Editing a nanobody against a Streptomyces LexA family protein

The target is a LexA family protein from an unclassified Streptomyces, possibly just one domain of it. The binding site is a largely helical surface formed by stretches near both ends of the chain.

Target sequence: MGCVIRLTARRLQILETITAHVAAHGVGPSIRELGGAVGLTSSSSVAHQLTQLERGGCLVRTGRAWSTAELTATAVRRLAASR

Starting nanobody: EVQLVESGGGLVQPGGSLRLSCAASGSISGAIVQAWYRQAPGKGRELVAGINSNGGTFYADSVKGRFTISRDNAKNTLYLQMNSLRPEDTAVYYCAFPIVDVRRAKIITYWGQGTLVTVSS

The two are predicted to dock like this:
Amino acid sequence: MGCVIRLTARRLQILETITAHVAAHGVGPSIRELGGAVGLTSSSSVAHQLTQLERGGCLVRTGRAWSTAELTATAVRRLAASR
Amino acid sequence: EVQLVESGGGLVQPGGSLRLSCAASGSISGAIVQAWYRQAPGKGRELVAGINSNGGTFYADSVKGRFTISRDNAKNTLYLQMNSLRPEDTAVYYCAFPIVDVRRAKIITYWGQGTLVTVSS
């Protein structure tokens, strides 16, 4: 059972923005792209949220960069339920 | 099944404005984001603007302050108001809705056919 952490409005927005970016580019956004898109004021705040989502089982990375992050199947189901 | 039809593209002078529409048919209740994308000649497709499930909007840096995304839930229509257009905004514009297929735990993205915007003097 993955992705059991609290999905705050900010975390939902991050997951949704990753989804939109992947649809266009085939990869997720960089930290800078994501911060700009969701209105976070610092890269460390963006990185912190991404780390919490990964540790919480909502994202997995296929490489070292955050652009390689993908939503887990459980995260996808939680996005459907949160609507 | 969702069908998306874009309209409102055309030829416009630099500094001009256009409003794009994306009419959706079918159920969009599973859409986790509603977004506009564009593809310039010889370039890859890029995300332009989107509306998240909670109504929050986001924009690519290149269009912030000039473009405004909105939707009319009663008409099932997504809009993109484009002001202060520049030649580099020339592209085919697409709307797309990533939708969760709950049974497969997958996101399926439905795309419109695109509408051409040309910004030229």

No assay lies behind these results: every structure and outcome comes from computer prediction. Numbering runs sequentially along each chain rather than by an antibody scheme. All edits are to the nanobody, and each variant is compared with the parent, the best design up to that point.

1. In CDR2, Phe58 rests against target Ala20 and Ala37, while Lys106 in CDR3 grazes target Val76. What do Phe58Asp and Lys106Arg do together? Prediction: Affinity decreases sharply, and the complex cannot be modelled reliably. A charge beside two alanines is a plausible cost, though the edits are not separated.

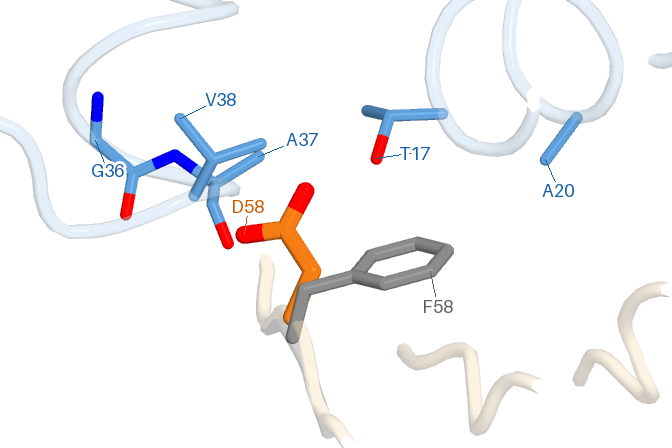
Phe58Asp, laid onto the parent's pose, near target Thr17, Ala20 and Ala37, with the old side chain gray, the new one orange and target residues blue. In every panel, a dashed line is a polar contact in that particular model; a bond that most other predictions lack is treated as absent in the text.

2. Ile32 in CDR1 contacts target Thr19, Leu79 and Arg83, and Pro98 in CDR3 also meets that threonine. How do Ile32Arg and Pro98Gly fare? Prediction: The pair greatly weakens binding and leaves the pose uncertain. The new arginine may be repelled by target Arg83, while glycine gives up proline's rigidity and nonpolar surface.

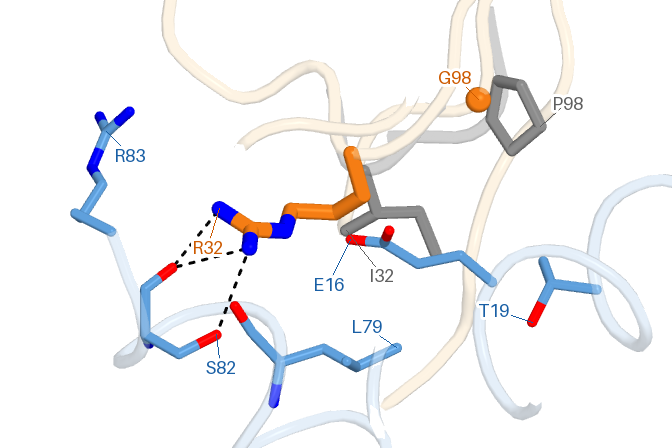
Ile32Arg and Pro98Gly with target Glu16, Thr19, Leu79 and Arg83.

3. Ser29 in CDR1 hydrogen-bonds through its backbone to target Arg83, and Ala105 in CDR3 lies against target Ala73 and Arg77. What follows from Ser29Val with Ala105Phe? Prediction: Affinity decreases, and no dependable pose emerges. The ring may be too large for its place, but the valine could also contribute.

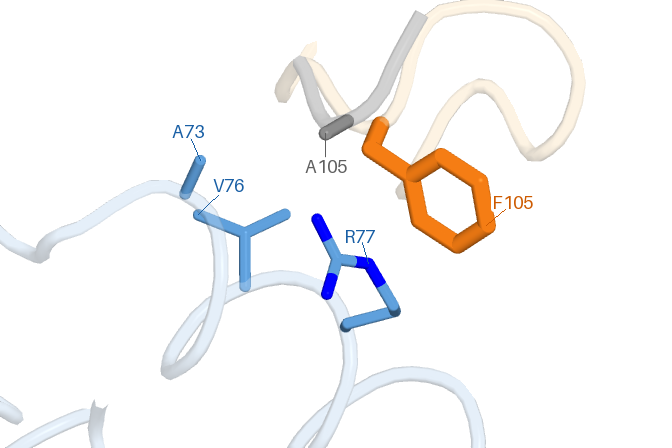
Ala105Phe with target Ala73, Val76 and Arg77.

4. What does Ala105Val do alone, at that same contact with target Ala73 and Arg77? Prediction: Affinity is about unchanged. Valine adds target Val76 to its neighbours, but Ile32 loses target Arg83 and Phe58 loses target Ala20. A modestly larger side chain seems to fit without net benefit.

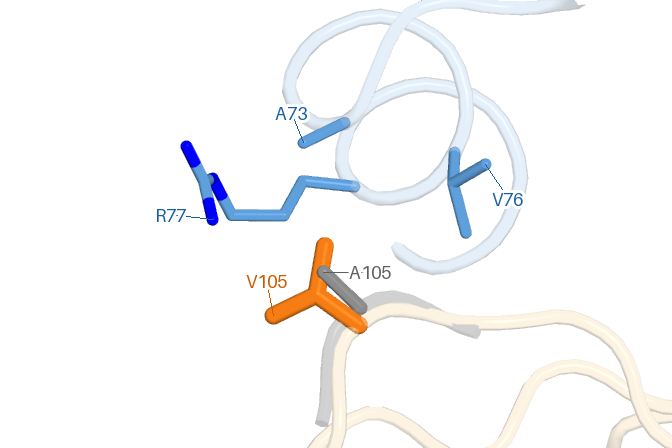
Ala105Val with target Ala73, Val76 and Arg77.

5. Ile107 in CDR3 touches target Thr19 and Val76, and Phe58 covers target Ala20 and Ala37. What is the effect of Phe58Tyr with Ile107Trp? Prediction: Binding is far weaker, with no trustworthy pose. Tryptophan may crowd the target's helices, or the tyrosine hydroxyl may lack a partner.

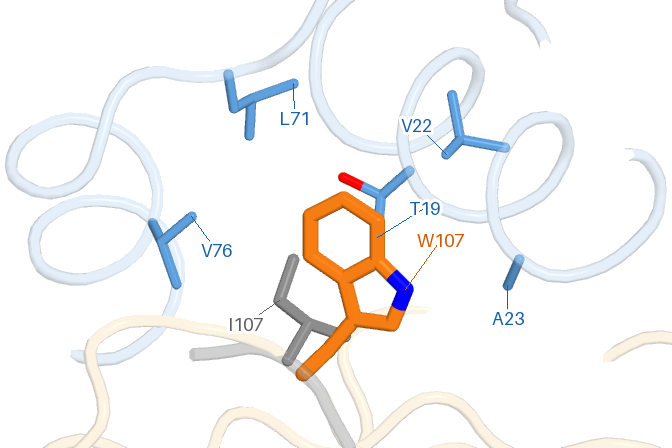
Ile107Trp with target Thr19, Ala23 and Val76.

6. Asn52 in CDR2 sits against target Gln13 and Glu16, and Pro98 against target Thr19. How does the interface respond to Asn52Lys and Pro98Ser? Prediction: Affinity falls steeply, and the binder's placement is unresolved. Lysine might have paired with the glutamate, but any such attraction appears insufficient to offset its length or the loss of proline.

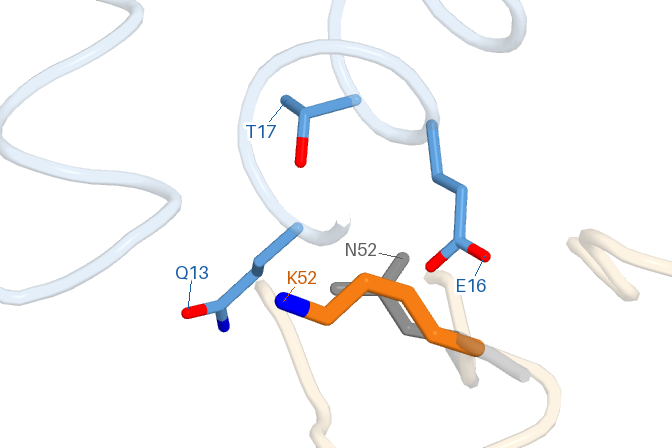
Asn52Lys, laid onto the parent's pose, with target Gln13, Glu16 and Thr17.

7. Ser29 reaches target Arg83 with a backbone hydrogen bond. What does Ser29Asp do? Prediction: Affinity stays much the same. The bond persists, and framework Leu47 gains a backbone hydrogen bond to target His25. Aspartate forms no salt bridge with the arginine, which may explain why its charge adds little.

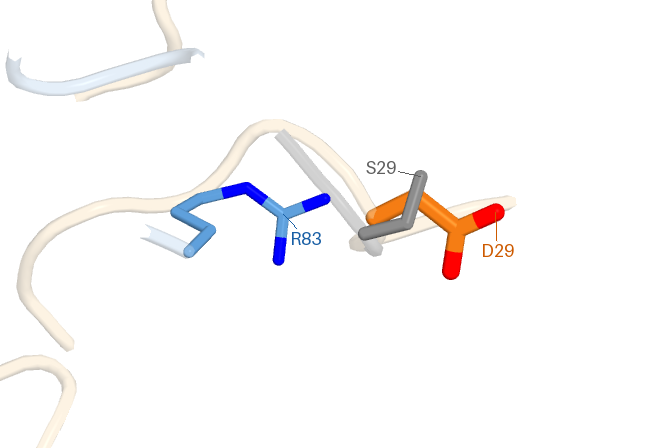
Ser29Asp with target Arg83.

8. Val33 in CDR1 contacts target Glu16, and Val100 in CDR3 contacts target Val76 and Ala80. What comes of Val33Thr with Val100Ala? Prediction: The edits weaken binding. Thr33 shifts to target Ala20, and Ala100 keeps only target Ala80. Ile32 trades target Arg83 for Glu16, and framework Trp111 leaves target Ala23. Reduced nonpolar contact may be responsible, though neither edit can be singled out.

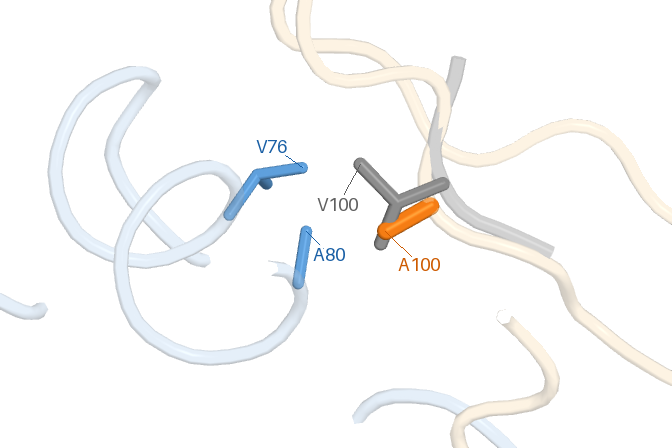
Val100Ala with target Val76 and Ala80.

9. Ile28 in CDR1 only brushes target Arg83, while Val33 meets target Glu16. What happens with Ile28Thr and Val33Thr? Prediction: Affinity decreases greatly, and the pose is unreliable. Both variants containing Thr33 lose ground, suggesting that a hydroxyl is unwelcome there, but each carries a second edit.

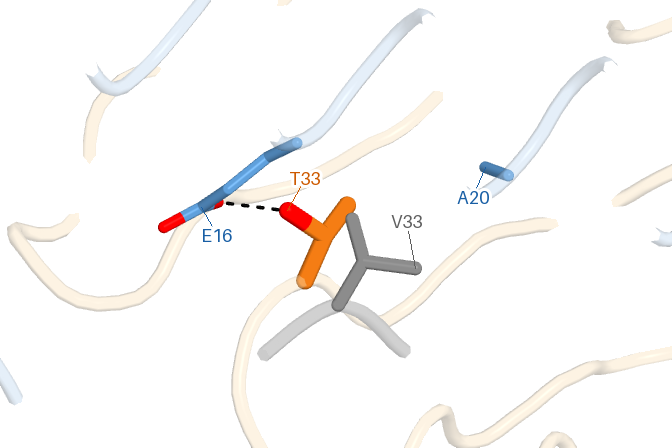
Val33Thr with target Glu16 and Ala20.

10. Asn52 lies against target Gln13 and Glu16, and Ile107 against target Thr19 and Val76. What do Asn52His and Ile107Val do? Prediction: Affinity increases greatly, and this variant becomes the parent. His52 keeps both neighbours and adds hydrogen bonds to target Glu16 and the backbone of target Ala37, while Val107 retains only target Thr19. Asn54 gains a hydrogen bond to target Gln13, although Tyr37, Leu47 and Phe58 lose interactions with target Ala20. Histidine's two ring nitrogens can bridge polar partners, a likely source of the gain, but valine's share is unknown.

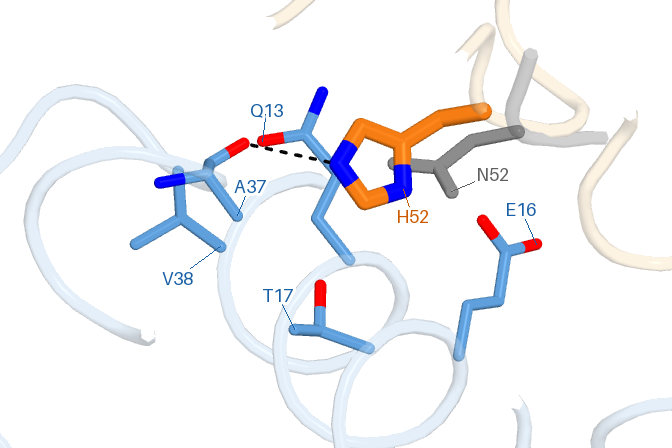
Asn52His with target Gln13, Glu16 and Ala37.

11. In CDR1, Gly30 skims target Arg83, and Ile32 now contacts target Glu16, Thr19, Leu79 and Arg83. How do Gly30Ser and Ile32Leu compare? Prediction: There is little change in affinity. Ser30 remains peripheral, and Leu32 keeps target Thr19 and Leu79, suggesting that these are the contacts that matter most for an aliphatic side chain here.

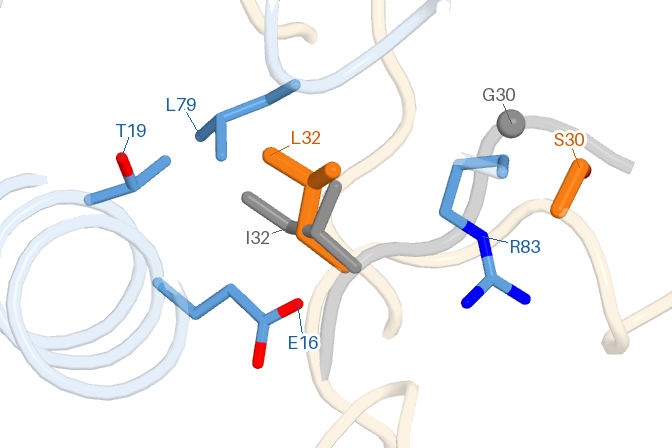
Ile32Leu and Gly30Ser with target Glu16, Thr19, Leu79 and Arg83.

12. In this parent, Val100 rests on target Ala80. What does Val100Ala do by itself? Prediction: It strengthens binding and is carried forward. Ala100 reaches both target Val76 and Ala80. In the framework, Tyr37 regains its hydrogen bond to the backbone of target Ala20, and Leu47 meets target Ala20 and His21, while Val33, Ser53 and Asn54 give up some packing. The smaller side chain may let the binder settle closer. Its different result in variant 8 could reflect Val33Thr or the earlier parent.

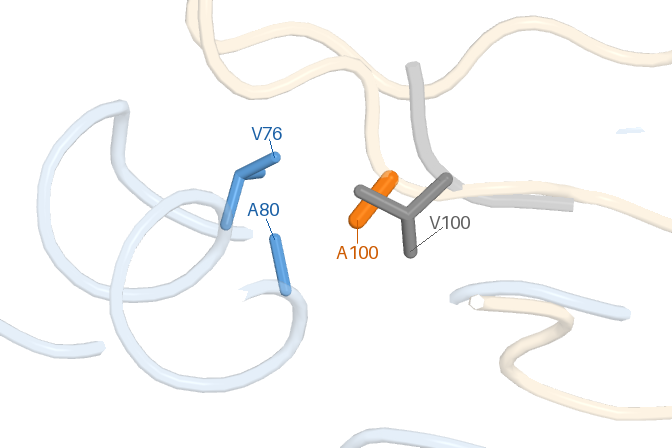
Val100Ala with target Val76 and Ala80.

13. His52 hydrogen-bonds to target Glu16 and Ala37, and neighbouring Ser53 holds that glutamate through both backbone and side chain. What results from His52Thr with Ser53Gly? Prediction: A large decrease in affinity follows. Thr52 still touches target Glu16 and Gly53 hardly does, with all their hydrogen bonds gone. Asn54 loses its bond to target Gln13, and framework Asp61 its salt bridge with target Arg32. The shorter residues probably cannot sustain this polar network.

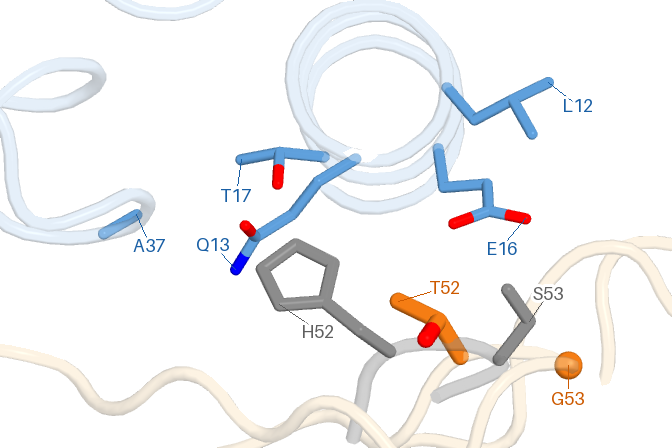
His52Thr and Ser53Gly with target Gln13, Glu16 and Ala37.

14. Phe58 now contacts target Thr17 and Ala37, and Pro98 still meets target Thr19. What do Phe58Leu and Pro98Asn bring? Prediction: Affinity decreases. Leu58 scarcely reaches target Ala37, and Asn98 moves to target Ala20. Leu47 loses its packing, and His52 its bond to target Ala37. Either ring may help position the surrounding residues.

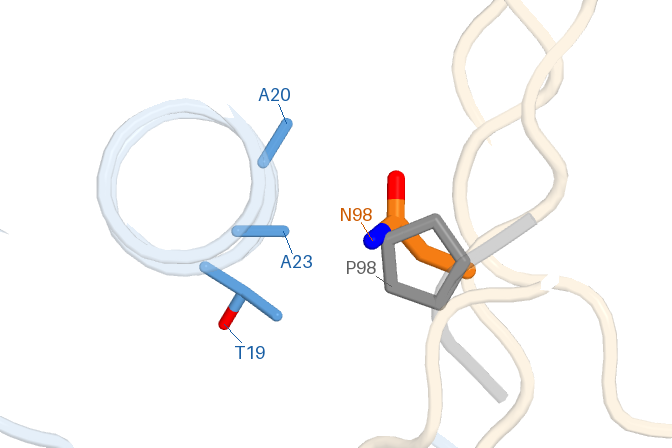
Pro98Asn with target Thr19, Ala20 and Ala23.

15. Ile32 touches target Glu16, Thr19 and Leu79, while Asp101 in CDR3 lies at the edge of target Val76. How do Ile32Phe and Asp101Leu fare? Prediction: Binding weakens. Phe32 keeps those neighbours and adds target Arg83, while Leu101 makes no lasting contact. The contacts do not readily explain the decrease.

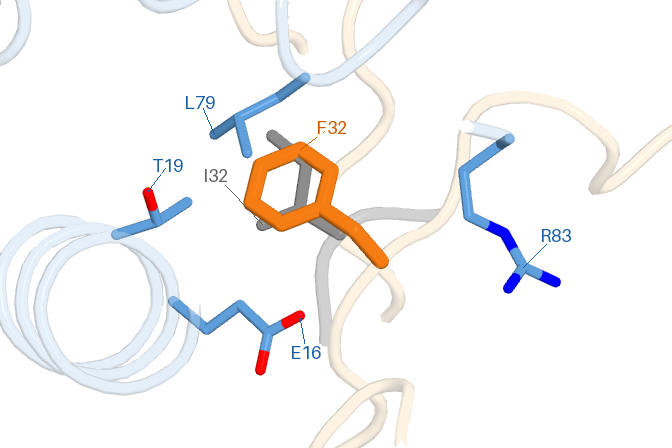
Ile32Phe with target Glu16, Thr19, Leu79 and Arg83.

16. In CDR3, Val102 lies against target Ala80, and Arg104 has no consistent target partner. What is the effect of Val102Ala with Arg104Leu? Prediction: Affinity increases, and both edits pass into the parent. Ala102 only lightly touches target Arg77 and Ala80, Leu104 still lacks steady contact, and Ala100 gains target Leu79. The loop may sit better with less bulk, or with less positive charge near the target's arginines, but the contacts do not settle this.

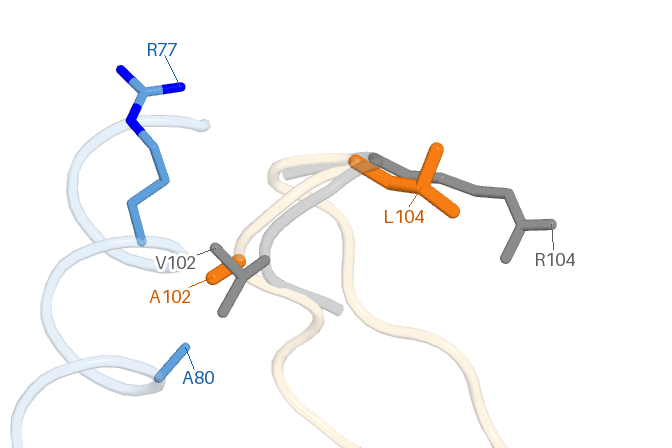
Val102Ala and Arg104Leu with target Arg77 and Ala80.

17. Val33 contacts target Glu16 and Ala20, and Asn54 in CDR2 hydrogen-bonds to target Gln13. What follows from Val33Arg and Asn54Asp? Prediction: Binding is much weaker, and no reliable pose is found. Arginine may be too large and polar for valine's place, while aspartate removes a hydrogen-bond donor and may repel target Glu16.

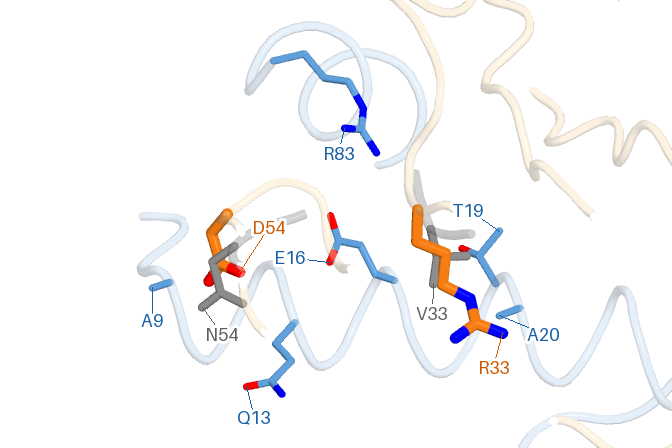
Val33Arg and Asn54Asp with target Gln13, Glu16 and Ala20.

18. Gly30 is at the fringe of target Arg83, and Phe58 spans target Thr17, Ala20 and Ala37. What do Gly30Phe and Phe58Met do? Prediction: The pair lowers affinity. Phe30 lies against target Arg83 and bonds to it through the backbone, but Met58 loses target Ala20, and His52 loses its bond to target Ala37. That bond also vanishes alongside Leu58, hinting that the phenyl ring supports it.

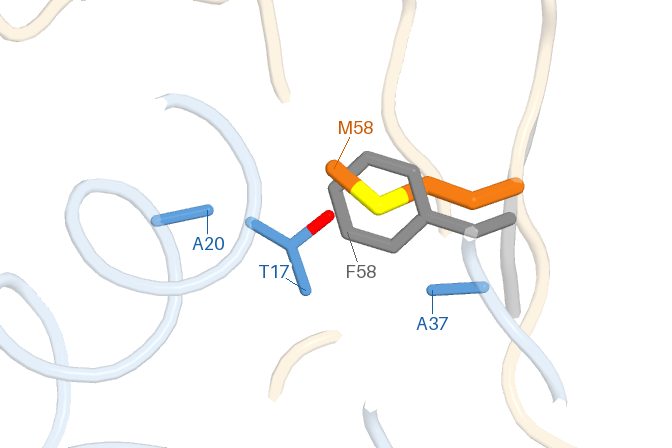
Phe58Met with target Thr17, Ala20 and Ala37.

The best design is variant 16, which carries Asn52His, Val100Ala, Val102Ala, Arg104Leu and Ile107Val. Its interface is modelled with confidence, and its predicted affinity is far higher than that of the starting nanobody.

Final sequence: EVQLVESGGGLVQPGGSLRLSCAASGSISGAIVQAWYRQAPGKGRELVAGIHSNGGTFYADSVKGRFTISRDNAKNTLYLQMNSLRPEDTAVYYCAFPIADARLAKVITYWGQGTLVTVSS

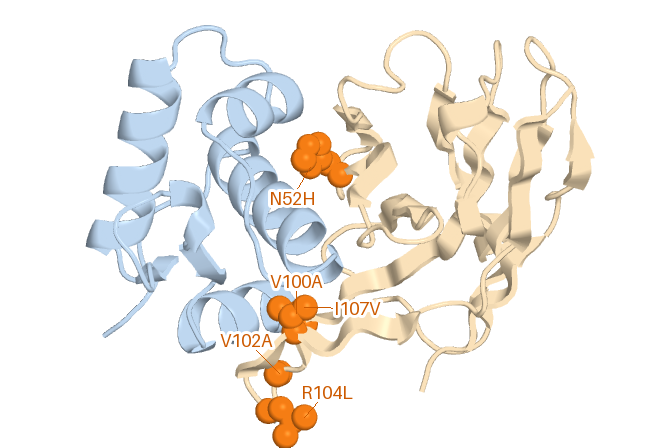
The whole final complex, with the target pale blue, the binder pale orange and side chains that differ from the start shown as orange spheres.

Against this target, the predictions favor a polar CDR2 anchor surrounded by well-fitted nonpolar side chains. His52 and Ser53 hydrogen-bond to target Glu16, His52 also reaches the backbone of target Ala37, and Asn54 bonds to target Gln13. Around them, the preferred residues are Phe58 over target Thr17, Ala20 and Ala37, Val33 beside target Glu16 and Ala20, and isoleucine or leucine at binder position 32 against target Thr19 and Leu79. The framework contributes Tyr37, Leu47 and Trp111 along target Ala20 to Ala24, and Asp61 opposite target Arg32.

In CDR3, the predictions favor compact side chains: Pro98 and Val107 at target Thr19, Ala100 at target Leu79 and Ala80, Ala102 nearby, and alanine or valine at binder position 105. Extra contact with target Arg83 brings no evident benefit. The binder changes to avoid are large aromatics at 105 or 107, new charges at 32, 33, 52, 54 or 58, threonine at 33, shortening 52 and 53, and replacing Phe58 or Pro98, although each of these cautions rests on paired edits.